Researcher: A glutamate flanked by aromatic side chains marks this site on a bacterial BrnT family toxin, our target.

Its sequence is: MDFDFIWDDEKYQRVVADHAVRFYEVVSAFDDPNGYETNDPAGHSDRWLWVGQTVQGRILAVVYTEEELPLYRLITAFDAEGRWLDAYHQRQRI

The starting binder is a nanobody: EVQLVESGGGLVQPGGSLRLSCAASGFSLGDGYSIGWVRRAPGKGEELVARILPYDGDTYYADSVKGRFTISADISKNTAYLQMNSLRVEDTAVYYCARRGYDEETGRMKLIWGQGTLVTVSS

A model of the two together, with the target as the first chain:
């Protein structure tokens, strides 16, 4: 079953302005077989963080919800840094 | 092949308990993806009930089940569980376990579910 994604337009425009991350990049990052899930950095219990690499090689951290599976509501996205980037490299697919 | 098989559903009276199991094959629950339980009740659509990251044990519960349901995973048995206590009539639904799976043919992540197990709470 394929995932579908939605992104509130105001939130998306802020992400583009603040982080230069486009929707198509987020979609490709979710298809990364080496990606991983973890908890929301702000501590919201209904949100999750996906760390994954885009087809162009950019490694993103994406905050999303799963309230309407298989529909993922995207919240924000930015370049993975620090512990998330380190964990991404440590979790390489074998 | 990636598969999830739910079991443990049945008929139970209000206030009763059931334990659902989700047996996974074709992948390890320790592989960094979460696994969760989704229920489909008449007129409600799909509701995420509970979710666990088996590697680090972090969990999520819907407000409607907090304090009554407990999700767990046993990586050595490749099985996730949902312990349901203090069951109510409104918990009646088909329960599915679900997680992500990578489809090499399409290069896409897909949501994998089992066939579901029916839970009926009725006096």
């Amino acid at each position: 079953m394929d995932f579908d994604f939605i992104w509130d337009d105001e939130k998306y425009q802020r992400v583009v302005a603040d982080h230069a991350v486009r929707f198509y990049e987020v979609v490709s990052a979710f298809d990364d077989p080496n990606g991983y899930e973890t908890n929301d950095p702000a501590g919201h219990s209904d949100r999750w963080l996906w760390v994954g690499q885009t087809v162009q090689g950019r490694i993103l951290a994406v905050v999303y919800t799963e309230e309407e599976l298989p529909l993922y509501r995207l919240i924000t996205a930015f370049d993975a840094e620090g512990r998330w980037l380190d964990a991404y490299h440590q979790r390489q697919r074998i | 092949e990636v598969q999830l098989v739910e079991s443990g559903g049945g008929l139970v009276q209000p206030g009763g308990s059931l334990r659902l199991s989700c047996a996974a094959s074709g992948f390890s629950l320790g592989d960094g993806y979460s696994i969760g339980w989704v229920r489909r009740a008449p007129g409600k659509g799909e509701e995420l009930v509970a979710r666990i990251l088996p590697y680090d044990g972090d969990t999520y519960y819907a407000d409607s089940v907090k304090g009554r349901f407990t999700i767990s995973a046993d990586i050595s048995k490749n099985t996730a569980y949902l312990q349901m206590n203090s069951l109510r009539v409104e918990d009646t639904a088909v329960y599915y376990c679900a997680r992500r799976g990578y489809d090499e043919e399409t290069g896409r992540m897909k949501l994998i579910w089992g066939q579901g197990t029916l839970v009926t709470v009725s006096s």

Modeller: That glutamate is the target's Glu37, numbering each chain sequentially rather than by an antibody scheme. All structures and binding effects here are computed estimates, not measurements. Each candidate is built on and compared with the template, the best design so far.

Researcher: Does R100P/E104R gain or lose affinity?

Modeller: It loses a great deal of predicted affinity, and no reliable pose emerges. In the template, CDR3's Arg100 lies among the target's aromatic rings, forming a salt bridge with its Glu37 and hydrogen bonds with its Tyr64 and Tyr72. Proline can supply neither. Binder Glu104 has no steady contact, so I suspect the proline. The template stays.

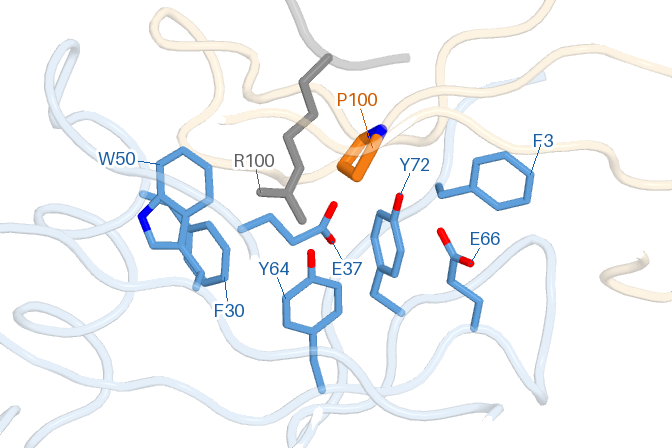
R100P near target Glu37, Tyr64 and Tyr72, with the old side chain gray, the new one orange and target residues blue. Only one of the repeated predictions is pictured each time, with dashes for its possible hydrogen bonds; only those that persist from model to model count as bonds in the text.

Researcher: Does D56T/D58S disrupt association with the target?

Modeller: No, predicted association is promoted, and this becomes the template. In CDR2, Ser58 keeps the aspartate's hydrogen bond to target Asn39, which Thr56 now grazes. Binder Tyr33 and Tyr55 gain hydrogen bonds to the target backbone, and framework Val38 meets target Leu69. Shedding two negative charges may suit this acidic surface, though neither mutation is isolated.

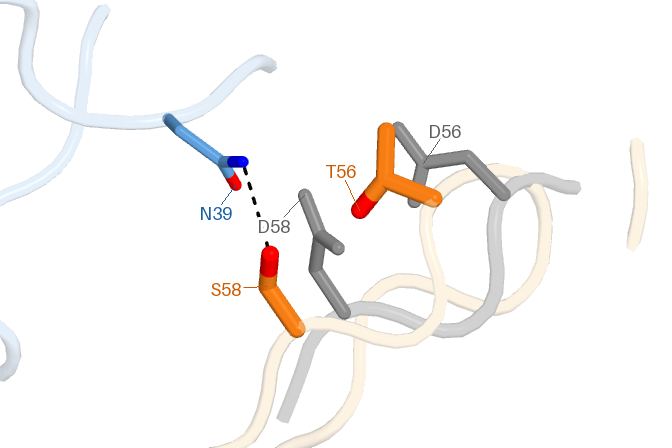
D56T and D58S beside target Asn39.

Researcher: After G32K/R100K, does binding go down?

Modeller: No, it is predicted to go up, so both are carried forward. In CDR1, Lys32 retains glycine's backbone hydrogen bond with target Glu37, adds one to the target's Pro33 backbone and rests against its Tyr36. Binder Lys100 gives up arginine's contact with target Phe3 but pairs with both Glu37 and Glu66. Its compact charged tip may fit better between those acids, although either mutation could supply the gain.

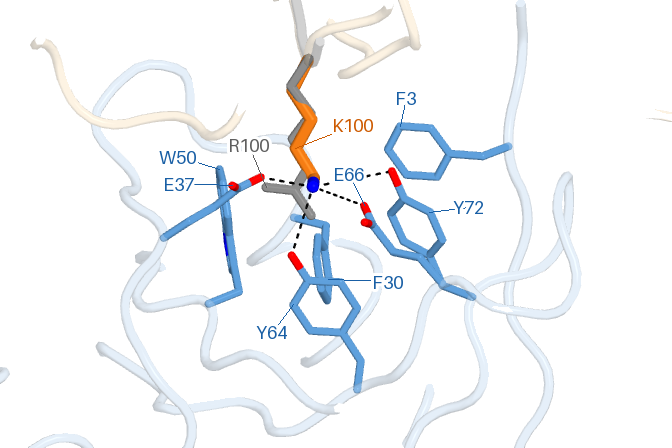
R100K among target Phe3, Glu37, Trp50 and Glu66.

Researcher: Summarise the binding consequence of R51W/Y102N.

Modeller: Greatly reduced predicted binding, with no dependable placement of the binder. The template's Arg51, in CDR2, forms salt bridges with target Glu37 and Glu66, while Tyr102 in CDR3 lies against target Asp31 and Pro33. A bulky, neutral tryptophan cannot replace that charge pairing, and asparagine offers less packing surface than tyrosine. Both may contribute.

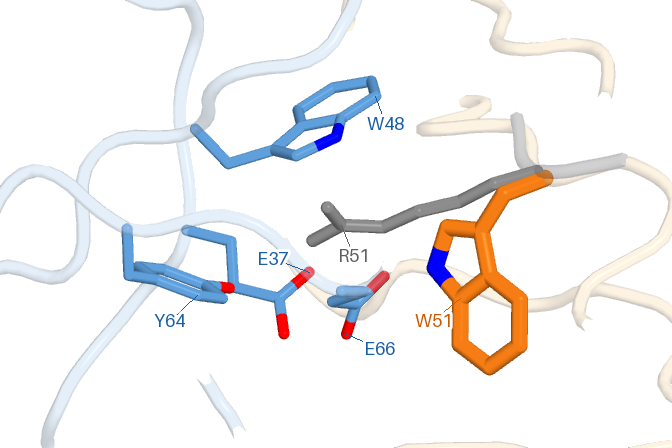
R51W laid onto the template's pose, near target Glu37, Trp48 and Glu66.

Researcher: Rate S58A/L111F as a modification to binding.

Modeller: Harmful, by the prediction. Binder Ala58 still touches target Trp48 but lacks the hydroxyl that bonded to Asn39. In CDR3, Phe111 keeps leucine's contacts with target Met1 and Leu69 and also reaches Phe3 and Tyr72. Perhaps the lost hydrogen bond outweighs the added packing, or the ring fits awkwardly. More contact need not mean a better design.

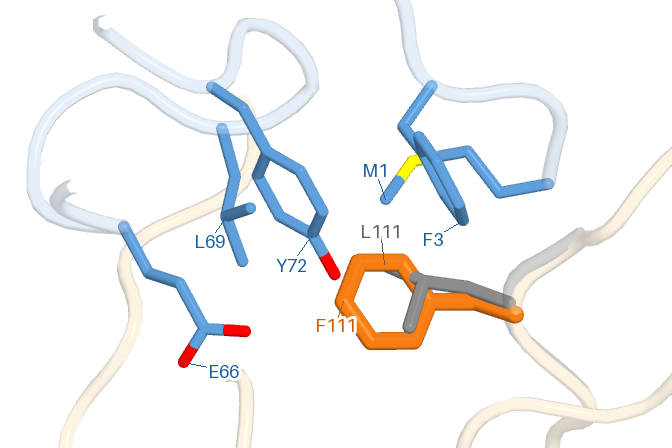
L111F beside target Met1, Phe3, Leu69 and Tyr72.

Researcher: What would you anticipate from Y33R/T56D?

Modeller: Essentially no change in modelled binding, so the template stays. In CDR1, Arg33 preserves tyrosine's contacts with target Trp50 and the Pro33 backbone. It adds a hydrogen bond to the target's Gly35 backbone but approaches the like charge of its Arg91. Binder Asp56 still bonds to target Asn39, without threonine's packing, and some neighbouring contacts disappear. Gains and losses may cancel.

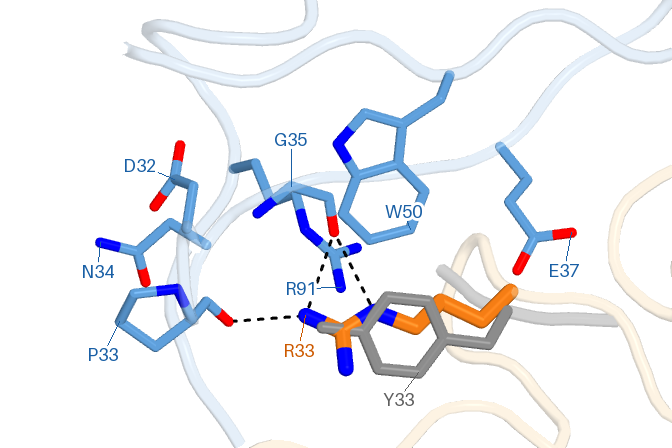
Y33R near target Pro33, Gly35, Trp50 and Arg91.

Researcher: Does K32G/Y33R gain or lose affinity against the template?

Modeller: Neither, as computed, and it is not kept. Binder Arg33 again bonds to the backbone of target Pro33 and Gly35. Binder Gly32 loses lysine's contacts with target Pro33 and Tyr36 but keeps the backbone bond to Glu37, which needs no side chain. Either the lysine contributes little or the arginine makes up for it.

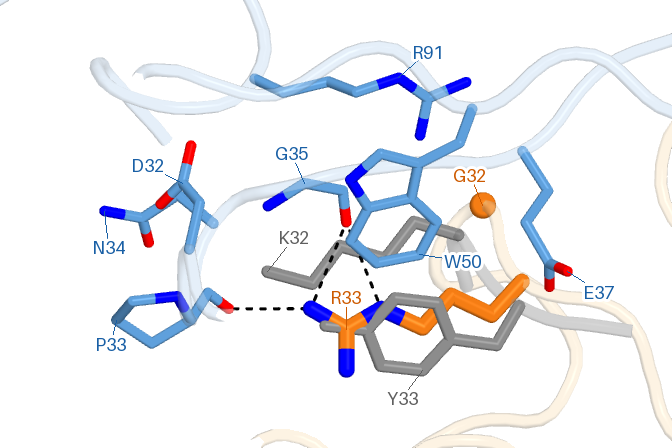
K32G and Y33R near target Pro33, Gly35, Glu37 and Trp50.

Researcher: Does Y55L/G107D disrupt association?

Modeller: Yes, modelled association is weakened. Tyr55 in CDR2 hydrogen-bonds to the target's Glu37 backbone and Arg91, whereas leucine, with no hydroxyl, only brushes that arginine. CDR3 position 107 skims target Asp31 before and after, but now brings a negative charge to it. Lost hydrogen bonds and repulsion are both plausible causes.

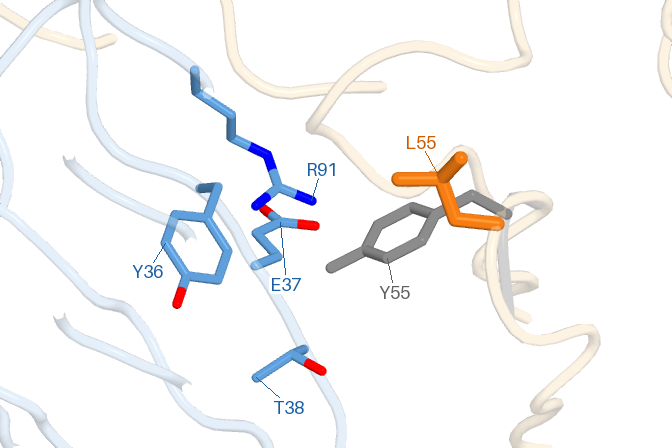
Y55L beside target Tyr36, Glu37, Thr38 and Arg91.

Researcher: Does binding fall with L53R/K100Y?

Modeller: Yes, predicted binding falls steeply, and the pose becomes uncertain. The template's Leu53, in CDR2, nestles against target Glu37, Thr38 and Trp48, and its Lys100 pairs with the target's two glutamates. Tyrosine removes that charge, while arginine puts a long polar chain where a compact hydrophobic one sat. This candidate cannot separate the two effects.

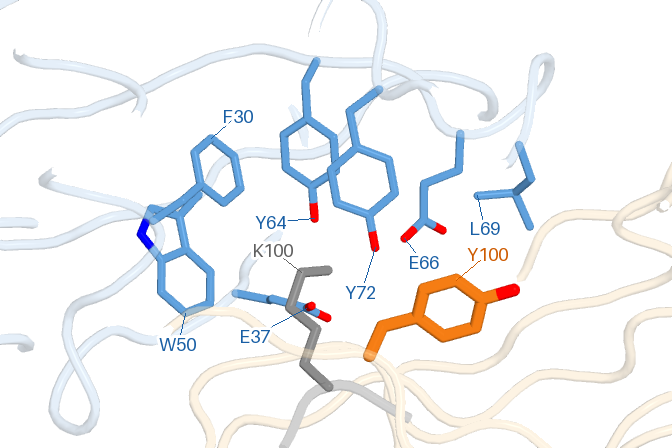
K100Y laid onto the template's pose, among target Glu37, Trp50, Glu66 and Tyr72.

Researcher: Sum up what Y55A/K110F does to binding.

Modeller: Reduced binding is expected. Binder Ala55 has no lasting contact, forfeiting tyrosine's hydrogen bonds. In CDR3, Lys110's salt bridge with target Asp2 gives way to a phenylalanine that only skims the target's first three residues. Both mutations remove polar interactions for little in return, which probably explains the decline.

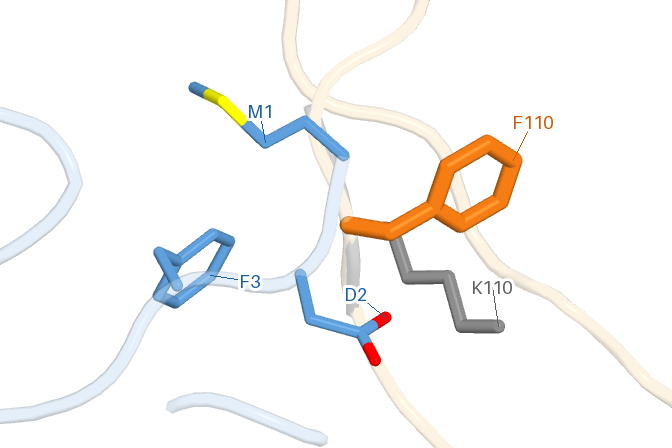
K110F beside target Met1, Asp2 and Phe3.

Researcher: How would you rate R51Q/S58D?

Modeller: Very harmful to predicted binding. Binder Gln51 hydrogen-bonds to target Trp48 and Glu66, but arginine's salt bridges to Glu37 and Glu66 are gone. Binder Asp58 keeps the bond to target Asn39 while restoring a negative charge. I infer that neutral hydrogen bonds are a poor substitute for a positive charge here, though the aspartate may share the blame.

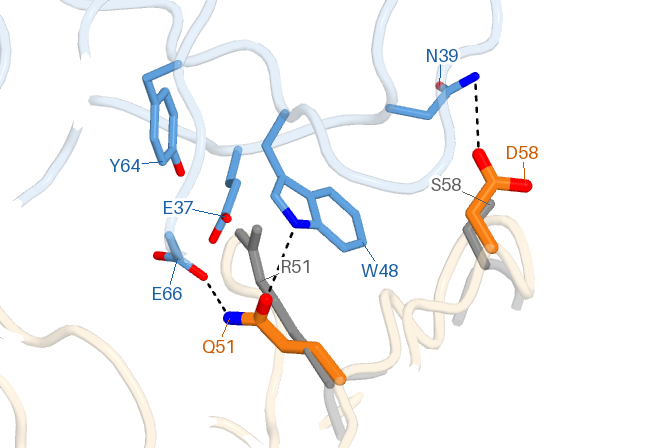
R51Q and S58D near target Glu37, Asn39, Trp48 and Glu66.

Researcher: What outcome would you expect from R51Y/K110Q?

Modeller: A large decline in computed binding, without a trustworthy pose. Both replacements are neutral, so the binder cannot keep Arg51's salt bridges to target Glu37 and Glu66, or Lys110's to target Asp2. Tryptophan, glutamine and tyrosine at 51 all accompany large losses, each with a different partner mutation, which suggests that the charge there matters.

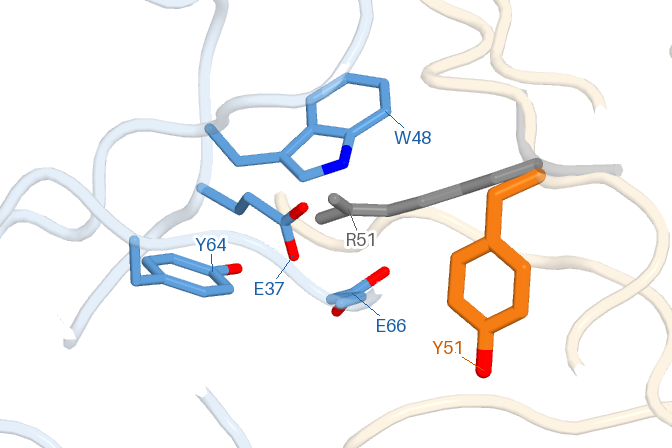
R51Y near target Glu37, Trp48, Tyr64 and Glu66.

Researcher: Is affinity gained or lost with L53R/T59V?

Modeller: Lost, according to the prediction. Binder Arg53 still lies against target Thr38 and Trp48, and adds hydrogen bonds to Asn39 and the backbone of Glu37 and Ile94. However, the binder's Lys32, Tyr33 and Tyr55 each lose a bond to the target backbone, so accommodating arginine may unsettle its neighbours. In CDR2, Val59 also loses threonine's faint touch on target Ser45.

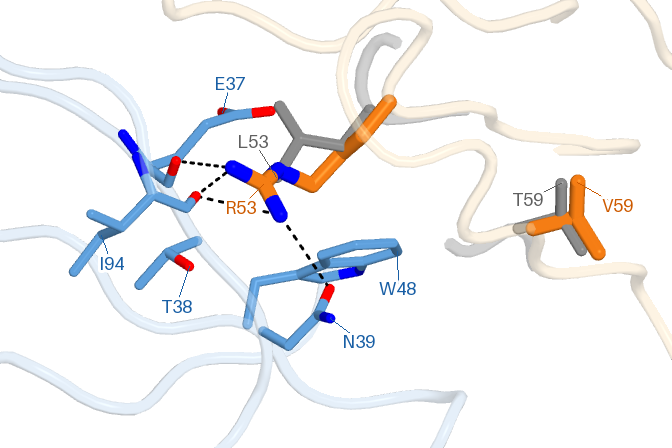
L53R and T59V with target Glu37, Thr38, Asn39, Trp48 and Ile94.

Researcher: Is association disrupted by Y33R/R51K?

Modeller: No, it is predicted to strengthen, and this becomes the template. Binder Lys51 keeps the salt bridges to target Glu37 and Glu66 and the packing on Trp48, though not the hydrogen bond to Tyr64. Binder Arg33 adds its bond to the target's Gly35 backbone, despite the target's nearby Arg91. Earlier candidates with Y33R come out level, which hints at Lys51 or the combination, but the contacts do not clearly explain the gain.

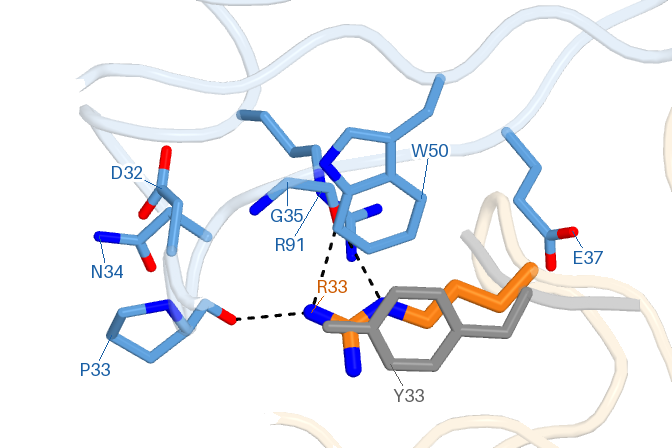
Y33R beside target Pro33, Gly35, Trp50 and Arg91.

Researcher: After K32E/K100F, does binding drop?

Modeller: Yes, modelled binding drops. Binder Phe100 fits among the target's Phe3, Phe30, Trp50, Tyr64 and Tyr72, but cannot make lysine's salt bridges with Glu37 and Glu66. Binder Glu32 trades packing on target Tyr36 for a salt bridge with Arg91. For all its aromatic lining, the pocket seems to prefer a side chain that balances its acids, though K32E may also cost something.

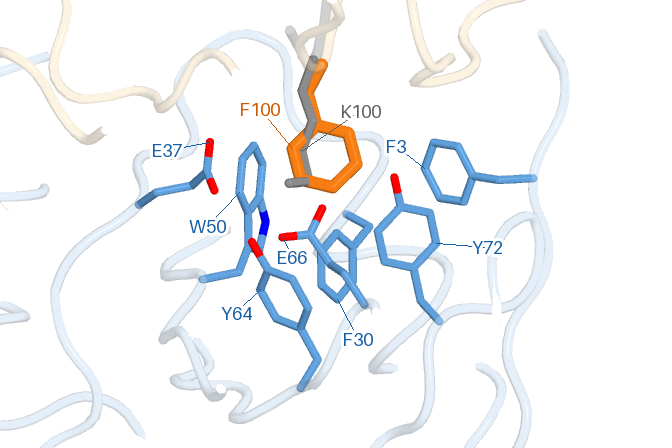
K100F among target Phe3, Phe30, Glu37, Trp50 and Glu66.

Researcher: Summarise the effect of D31S/T56R on binding.

Modeller: Essentially unaltered predicted binding, so the template stays. CDR1 position 31 merely swaps a glancing contact with target Arg91 for one with Arg93. Binder Arg56 loses threonine's hydrogen bond to target Asn39 and only grazes it and Thr38. New packing elsewhere, and relief of the like-charge approach between binder Arg33 and target Arg91, may compensate.

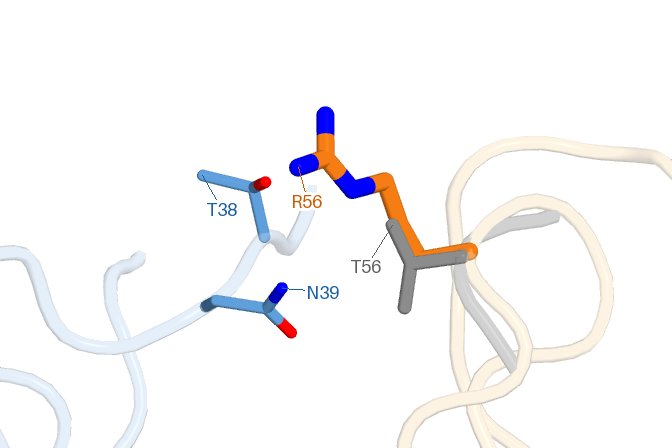
T56R beside target Thr38 and Asn39.

Researcher: Which design is best overall?

Modeller: The one carrying G32K/Y33R/R51K/D56T/D58S/R100K. It is predicted to bind far better than the start, with a confidently modelled interface.

Its sequence is: EVQLVESGGGLVQPGGSLRLSCAASGFSLGDKRSIGWVRRAPGKGEELVAKILPYTGSTYYADSVKGRFTISADISKNTAYLQMNSLRVEDTAVYYCARKGYDEETGRMKLIWGQGTLVTVSS

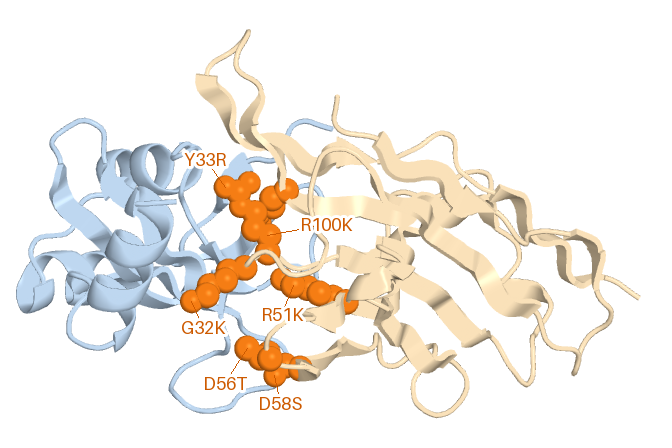
The final complex, with the target pale blue, the binder pale orange and side chains that differ from the start as orange spheres.

Researcher: What does this target want from a binder?

Modeller: Above all, the predictions favor positive side chains at binder positions 51 and 100, facing target Glu37 and Glu66. Arginine serves, and the best design has lysine at both. Since mutations come in pairs throughout, each position's share remains an inference.

Around that core, they favor a binder with compact, hydrophobic Leu53 against target Trp48, Tyr55 bonding to the target backbone, small hydroxyl side chains at 56 and 58 beside target Asn39, and Lys110 opposite target Asp2. Binder positions 31, 32, 33 and 56 appear more tolerant of change.

They disfavor neutral replacements at 51 or 100, even aromatic rings that pack well, along with arginine at 53 and trading the surrounding hydrogen bonds or salt bridges for hydrophobic bulk.